Antibody recognition of a BglG family transcriptional antiterminator

The target is a bacterial BglG family transcriptional antiterminator: MVKNKTGVSLPEDEAGFIALHIVNAELNEEMPNIINITKVMQEILSIVKYHFKIEFSEESLHYYRFVTHLKFFAQRLFNGTHMESQDDFLLDTVKEKYHRTYECTKKIQTYIEREYEHKLTSDELLYLTIHIERVVKQA

The starting antibody Fv, its residues marked HC or LC and numbered sequentially along the heavy or light chain, is: VH: QVQLQESGPGLVKPSETLSLTCTVSGFSVTDYFLHWVRQAPGKGLEWLGVISLSGQPTYNTPFTSRLTISVDTSKNQFSLKLSSVTAADTAVYYCARLELTYFAHWGQGTLVTVSS VL: EIVLTQSPDFQSVTPKEKVTITCRASQSVGSKLHWYQQKPDQSPKLLIKHVSTLVSGIPSRFSGSGSGTDFTLTINSLEAEDAATYYCQQNNNYPRTFGQGTKLEIK

Predicted complex (target, then binder):
């Protein structure tokens, strides 16, 4: 149920504005995909926010680093170049150590499958889980 | 190298079941959403359905009662069955792999003719 | 279901001319609108993904534009090899749908 979305006004423009500024500042080649990249970044931020019941501090270095990593994730996603990694060992370790964060990553996987019909690779799942863990630990 | 190849009978009698197989290479059928599209001679492209990563299909509305899409992970294949065919089902049938909302990879297509 | 209506259905064109094909969606498809080229007896070939992104290996005379419900495929300086049928396709909603196609012939 999405009662939090209906009962609480979210600063959607602020999150999208910051993500777009970071994408524009760091990437030239991805101009045709900026809108898709921004939408994915915004949705991931929303999923993380609601999963952990947190607010992001726009002045936090950890938040800027996280948004930068989301940009690289979304950029790689839309290049269509990721294959399933044969090295699942690190992901299995991360699943056990950061179980709550991995559950958040699975929600992101469900979003990507629904909206883009794309299976996240082990490397993509690992990348998201590690960087979400870092940002939520500092929130 | 990504490849998709349709195979199956080119001629099917009316009221029978059309059955096609798409054999893929360069990827696993469990890793991608896989689609069937057809094209009647001289006509446009018509989306038939998709099978998800979990094996759950979604069919185009006119076909929900007649169409079955399934996957065989041991053979790295997915298939289409269309029951109770008529001459209107004569078409080139394509299997396709979707990437981030667009069809980047298509099979070469196979013509199926429904005729007595 | 989202209906994609292309215009024109058919056009006979002189080489070197600019060709414009439109695709109108019955409701918004966001950026999940793509263009394919199909030559006789061949599979469709992706030209433009996500409205305006040219696929690697496609000549720069092809471009796409639009937003929401109104989209355009443009061929600047048509070549003889561009004689084909062109389809728009949306992946925003189930069922996935194609436009009815636009056939281009060379005069």
């Amino acid at each position: 149920m999405v009662k939090n979305k209906t009962g609480v006004s979210l600063p959607e423009d602020e999150a999208g504005f910051i993500a777009l500024h970071i994408v524009n500042a760091e990437l030239n080649e991805e101009m045709p995909n900026i809108i898709n990249i921004t939408k994915v970044m915004q949705e991931i931020l929303s999923i993380v926010k609601y999963h952990f019941k947190i607010e992001f501090s726009e002045e936090s270095l950890h938040y800027y680093r996280f948004v930068t990593h989301l940009k690289f994730f979304a950029q790689r996603l839309f290049n269509g170049t990721h294959m399933e990694s044969q090295d699942d060992f690190l992901l299995d370790t991360v699943k056990e150590k950061y179980h709550r964060t991995y559950e958040c990553t699975k929600k992101i996987q469900t979003y990507i499958e629904r909206e883009y019909e794309h299976k996240l690779t082990s490397d993509e799942l690992l990348y998201l889980t590690i960087h979400i863990e870092r940002v939520v630990k500092q929130a | 190298q990504v490849q998709l190849q349709e195979s199956g009978p080119g001629l099917v009698k009316p009221s029978e079941t059309l059955s096609l197989t798409c054999t893929v290479s360069g990827f696993s059928v469990t890793d991608y959403f896989l689609h069937w599209v057809r094209q009647a001679p001289g006509k446009g492209l018509e989306w038939l359905g998709v099978i998800s990563l979990s094996g759950q299909p979604t069919y185009n509305t006119p076909f929900t009662s007649r169409l079955t899409i399934s996957v065989d992970t041991s053979k790295n294949q997915f298939s289409l069955k269309l029951s109770s065919v008529t001459a209107a089902d004569t078409a080139v049938y394509y299997c396709a792999r979707l990437e981030l909302t667009y069809f980047a990879h298509w099979g070469q297509g196979t013509l199926v003719t429904v005729s007595s | 279901e989202i209906v994609l209506t292309q215009s024109p259905d058919f056009q006979s064109v002189t080489p070197k001319e600019k060709v414009t094909i439109t695709c109108r969606a019955s409701q918004s498809v966001g950026s999940k609108l793509h263009w394919y080229q199909q030559k006789p007896d061949q599979s469709p070939k992706l030209l433009i993904k996500h409205v305006s992104t040219l696929v690697s290996g496609i000549p720069s005379r092809f471009s796409g534009s639009g937003s929401g419900t109104d989209f355009t495929l443009t061929i600047n300086s048509l070549e003889a090899e561009d004689a084909a049928t062109y389809y728009c396709q949306q992946n925003n909603n189930y069922p996935r749908t194609f436009g009815q196609g636009t056939k281009l012939e060379i005069k």

Every structure and outcome described here is a computed prediction, not an experimental finding.

In round 1, given HC Pro57→Thr/Leu98→Val/Glu99→Thr, predicted binding rises. In CDR-H3, HC Glu99 has no stable partner, whereas threonine hydrogen-bonds to target His118. HC Val98 rests against target Glu117 as leucine does, and HC 57 stays outside the interface. HC Leu100 gains a main-chain hydrogen bond with target Tyr116, while LC Tyr94 loses its bond to target Glu117. A better-seated loop may explain the gain, though no single mutation can be credited. This design becomes the template.

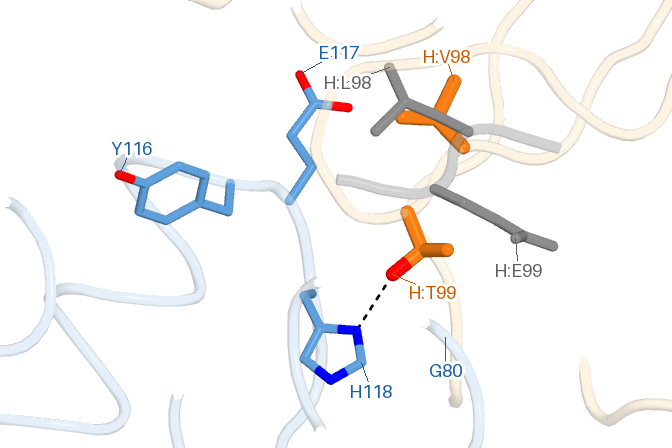
HC Leu98→Val/Glu99→Thr, with old side chains gray, new ones orange, and target Tyr116, Glu117 and His118 blue. Only one of the repeated predictions is pictured each time, with dashes for its possible hydrogen bonds; the description keeps to bonds found in a majority of the models.

Round 2 evaluates HC Phe33→Tyr/Thr99→Asn/Leu100→Pro, and the prediction is unfavorable. HC Asn99 still bonds to target His118, but HC Tyr33 lacks phenylalanine's contact with target Glu113. Proline restricts the backbone and has no amide hydrogen, and the main-chain bonds from HC 100 and HC Thr101 to target Tyr116 disappear, suggesting a distorted loop. The template stands.

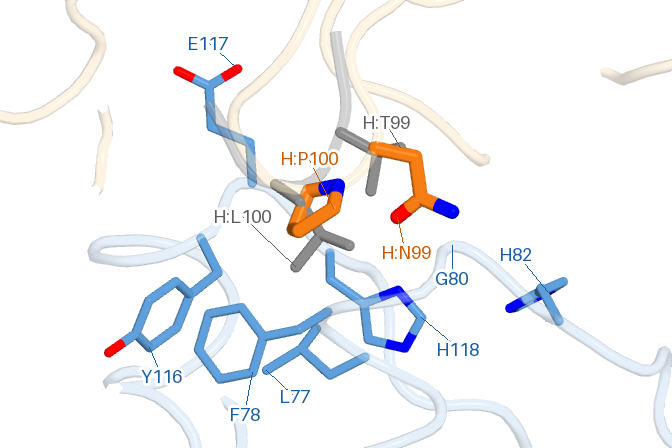
HC Thr99→Asn/Leu100→Pro beside target Leu77, Phe78, Tyr116 and His118.

Should round 3's HC Leu100→Tyr and LC Ser52→Arg/Arg96→Asn be adopted, the target is expected to be held more weakly. Tyrosine adds hydrogen bonds to target His118 and the Leu77 backbone but leaves Phe78, and LC 52 remains peripheral. The likeliest cost lies in CDR-L3, where short, neutral LC Asn96 cannot replace arginine's salt bridge to target Glu117. None is kept.

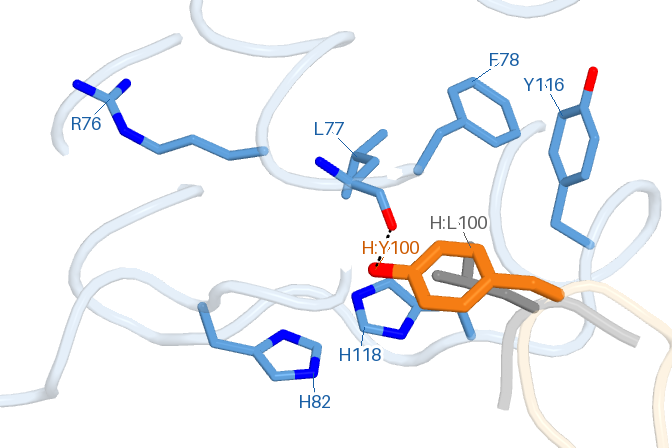
HC Leu100→Tyr among target Leu77, Phe78, His82 and His118.

With HC Tyr32→Lys/Leu100→Asn and LC Ser52→Val in round 4, modelled binding drops sharply. HC Asn100 bonds to the target's Leu77 backbone but gives up leucine's contacts with Phe78 and His118, and HC Thr99 also releases target His118. HC 32 has no lasting contact either way, while LC Val52 settles against target Pro32. Lost nonpolar packing may be responsible, and the set is discarded.

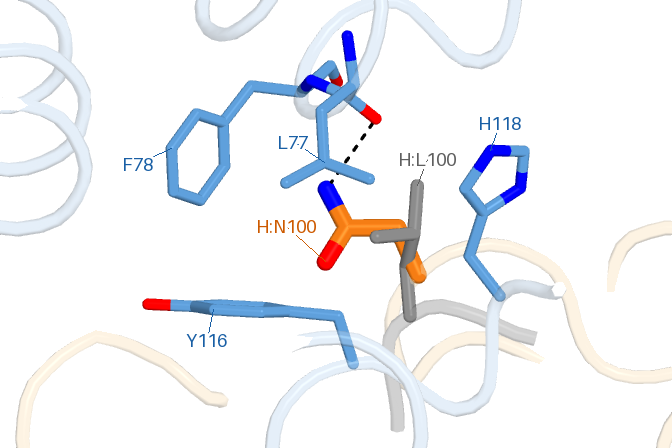
HC Leu100→Asn with target Leu77, Phe78, Tyr116 and His118.

Round 5 tests HC Tyr32→Val/Thr99→Ala and LC Ser52→Asp, and the computed verdict is unfavorable. Lacking a hydroxyl, HC Ala99 cannot bond to target His118, and LC Asn91 loses its bond to target Glu117. The other mutated positions make little or no contact, so these losses are the plausible cause. The template is unchanged.

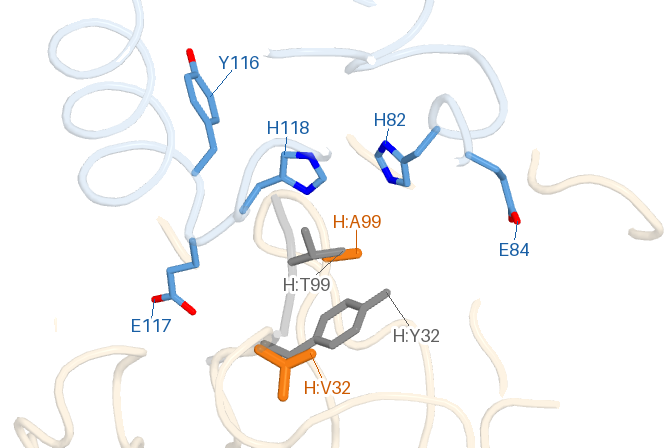
HC Tyr32→Val/Thr99→Ala with target His82, Glu117 and His118.

If LC Asn91→His is adopted in round 6, the target is predicted to be held more tightly. Both side chains hydrogen-bond from CDR-L3 to target Glu117, but the imidazole ring also lies against that glutamate. The gain belongs to this mutation alone, probably because it adds packing while preserving the bond. It joins the template.

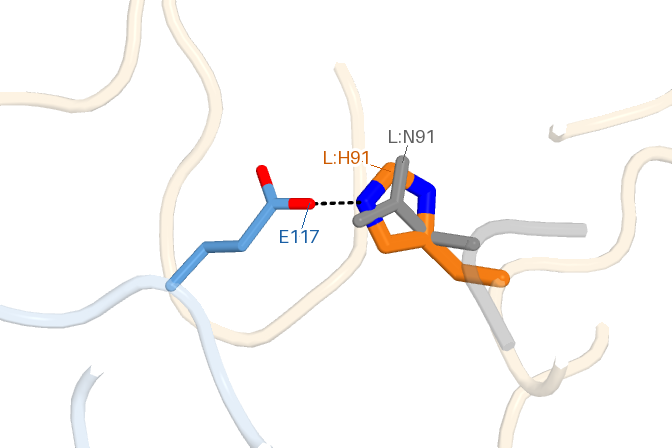
LC Asn91→His beside target Glu117.

Given LC His91→Lys in round 7, predicted binding falls steeply. Lysine still touches target Glu117, but its hydrogen bonds go instead to the backbone of target Arg114 and Glu115. A well-placed bonding group seems to matter more here than positive charge, and histidine stays.

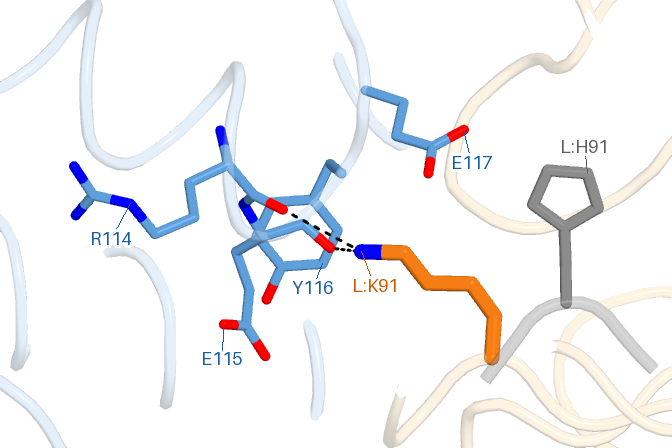
LC His91→Lys with target Arg114, Glu115, Tyr116 and Glu117.

Round 8 examines HC Leu53→Asn/Val98→Lys/Leu100→Ile, and the prediction is strongly unfavorable. In the template, these nonpolar side chains cover target Glu113 and Lys119, Glu117, and the patch around Leu77, respectively. The variant cannot be placed reliably on the target, so its contacts offer no explanation. It is set aside.

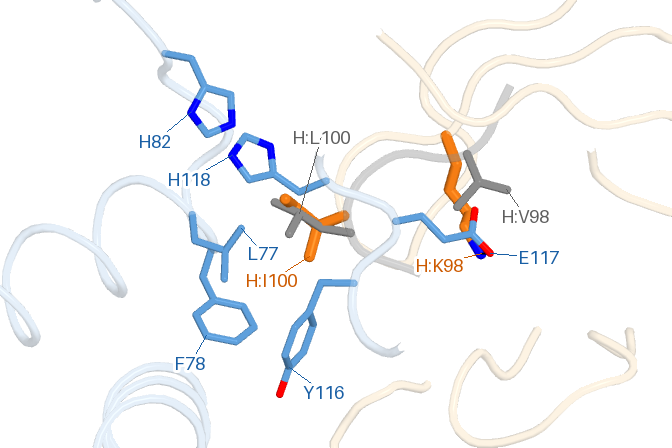
HC Val98→Lys/Leu100→Ile with target Leu77, Phe78, Glu117 and His118.

Should HC Leu100→Gln and LC His50→Asn/His91→Ile be adopted in round 9, the expected hold is far weaker. LC Ile91 has no polar side-chain group and loses target Glu117 altogether. HC Gln100 leaves target Phe78, LC 50 remains a glancing contact, and LC Lys32 loses its bond to the target's Glu115 backbone. Rounds 6 and 7 suggest that LC 91 bears part of the cost. The template stands.

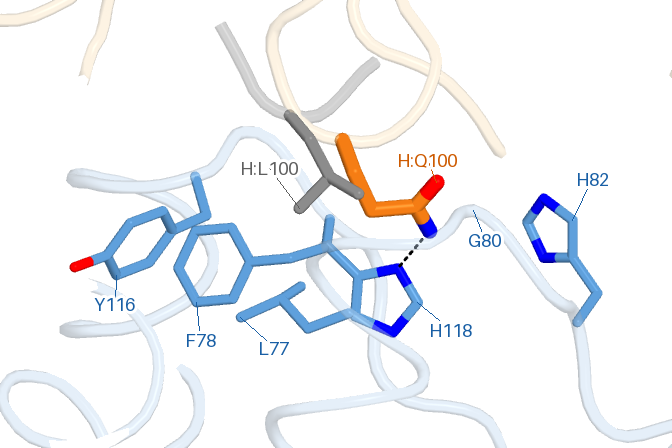
HC Leu100→Gln among target Leu77, Phe78, Gly80 and His118.

With HC Leu100→Val in round 10, computed binding stays about level. Valine still meets target Leu77 and Phe78 and now leans on Tyr116, while the His118 contact and the main-chain bond to Tyr116 lapse. Covering the hydrophobic pair therefore appears more important than that bond. Leucine is retained.

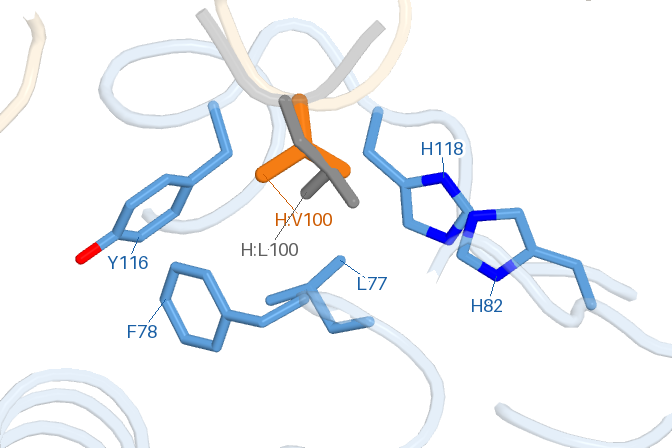
HC Leu100→Val beside target Leu77, Phe78 and Tyr116.

Round 11 evaluates HC Leu53→Thr/Gln56→Lys and LC Ser31→Thr, and the modelled effect is favorable. In CDR-H2, HC Thr53 turns a packing contact with target Glu113 into a hydrogen bond and stays against target Lys119. In CDR-L1, LC Thr31 keeps serine's bond to target Asn36 and, larger by a methyl group, nestles against target Pro32, Ile35 and Asn36. HC 56 has no stable partner before or after. Either threonine could contribute, and all three mutations enter the template.

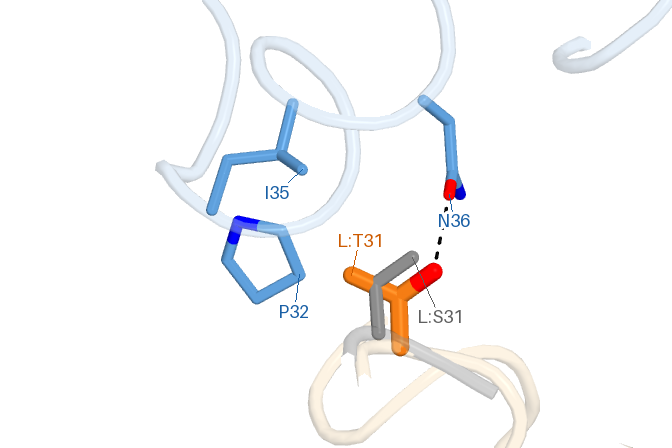
LC Ser31→Thr with target Pro32, Ile35 and Asn36.

If round 12's LC Lys32→Glu/Lys49→Ile/His50→Tyr is adopted, the target is predicted to be held much more weakly. LC Lys32 forms a salt bridge and a backbone hydrogen bond with target Glu115 and lies along target Tyr116. Glutamate forfeits all of this, probably through charge repulsion. LC 50 also shifts from target Phe78 to Asn36, LC 49 loses a faint contact, and LC Thr31 sheds some packing. None is carried forward.

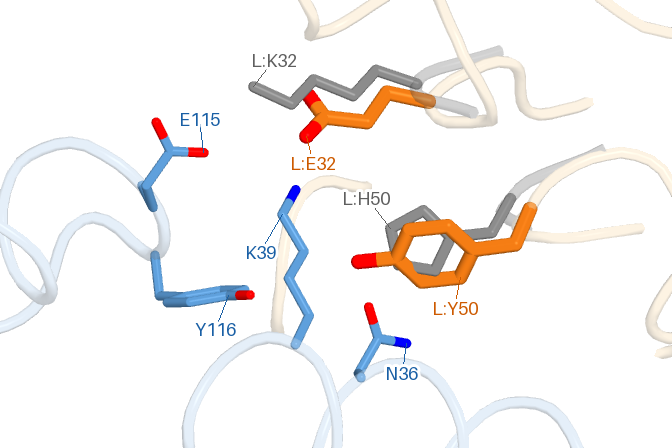
LC Lys32→Glu/His50→Tyr near target Asn36, Glu115 and Tyr116, with the old binder overlaid on the new pose.

Given LC Arg96→Lys in round 13, predicted binding drops. The salt bridge to target Glu117 survives, and LC Tyr94 gains a bond to it, so the contacts do not explain the decline. Arginine's flat guanidinium group may simply fit the carboxylate better. Arginine stays.

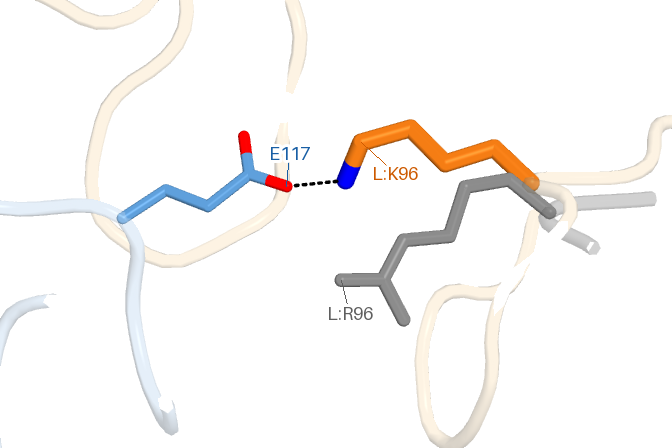
LC Arg96→Lys beside target Glu117.

Round 14 tests HC Phe33→Tyr/His35→Arg and LC Asn92→Gln, and the computed verdict is strongly unfavorable. HC Tyr33 keeps phenylalanine's contacts and LC 92 remains unengaged, but HC Arg35 loses histidine's bond to target Glu117. CDR-H3 also loses packing against target Glu117 and bonds to Tyr116 and His118, as though the longer side chain displaces it. The template is unchanged.

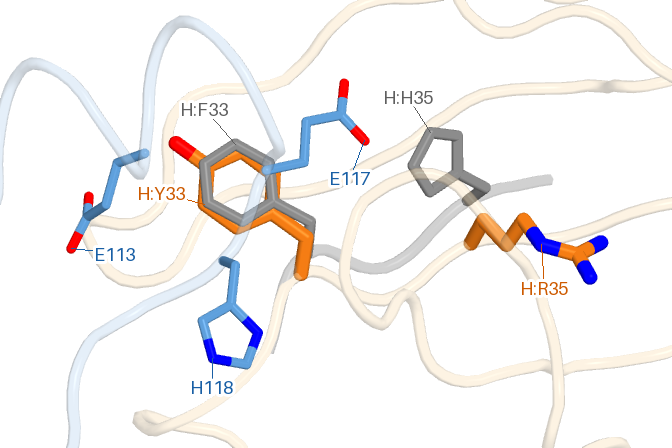
HC Phe33→Tyr/His35→Arg with target Glu113, Glu117 and His118.

Should HC Leu100→Arg be adopted in round 15, a weaker hold is expected. Arginine bonds to the target's Leu77 backbone and keeps most of leucine's contacts, but not the one with target Phe78. The polar bond apparently does not repay the lost hydrophobic contact, and leucine remains.

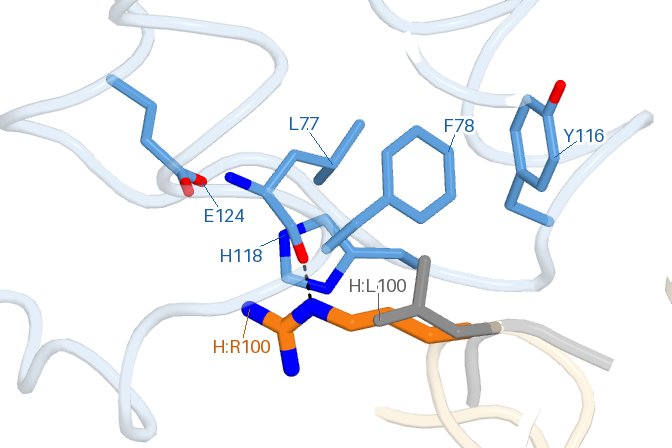
HC Leu100→Arg among target Leu77, Phe78, Tyr116 and His118.

The best design combines rounds 1, 6 and 11, carrying HC Leu53→Thr/Gln56→Lys/Pro57→Thr/Leu98→Val/Glu99→Thr and LC Ser31→Thr/Asn91→His. Its interface is modelled with confidence, and it is predicted to bind far better than the starting antibody.

Its sequence is: VH: QVQLQESGPGLVKPSETLSLTCTVSGFSVTDYFLHWVRQAPGKGLEWLGVISTSGKTTYNTPFTSRLTISVDTSKNQFSLKLSSVTAADTAVYYCARVTLTYFAHWGQGTLVTVSS VL: EIVLTQSPDFQSVTPKEKVTITCRASQSVGTKLHWYQQKPDQSPKLLIKHVSTLVSGIPSRFSGSGSGTDFTLTINSLEAEDAATYYCQQHNNYPRTFGQGTKLEIK

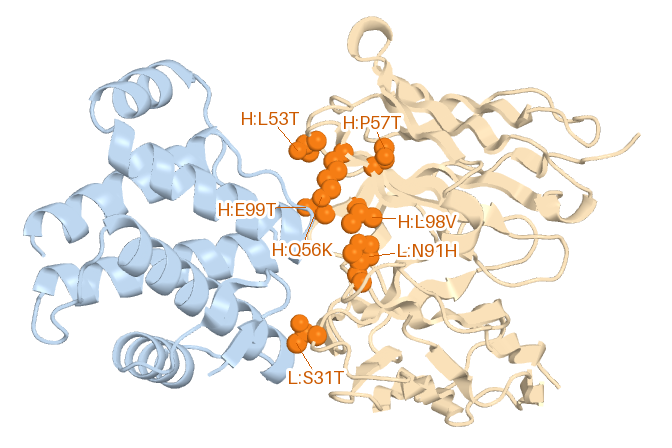
The whole final complex, with the target pale blue, the binder pale orange, and side chains that differ from the start as orange spheres.

The predictions favor a binder that surrounds target Glu117 precisely, with hydrogen-bonding histidines at HC 35 and LC 91, arginine at LC 96, and packing from HC Phe33 and HC Val98. Complementary charges flank this center, LC Lys32 meeting target Glu115 and HC Asp31 meeting target Lys119. At HC 100, leucine or valine suits target Leu77 and Phe78. Threonines at HC 53, HC 99 and LC 31 offer compact hydrogen-bonding partners for target Glu113, His118 and Asn36, respectively, although none is tested alone.

The predictions disfavor lysine at LC 91 or LC 96 and arginine at HC 100. On the less certain evidence of combined mutations, they also disfavor other polar residues or proline at HC 100, long cations at HC 35 or HC 98, and an acid at LC 32. An extra hydrogen bond is no guarantee: the one from LC Tyr94 to target Glu117 returns repeatedly in designs predicted to bind more weakly.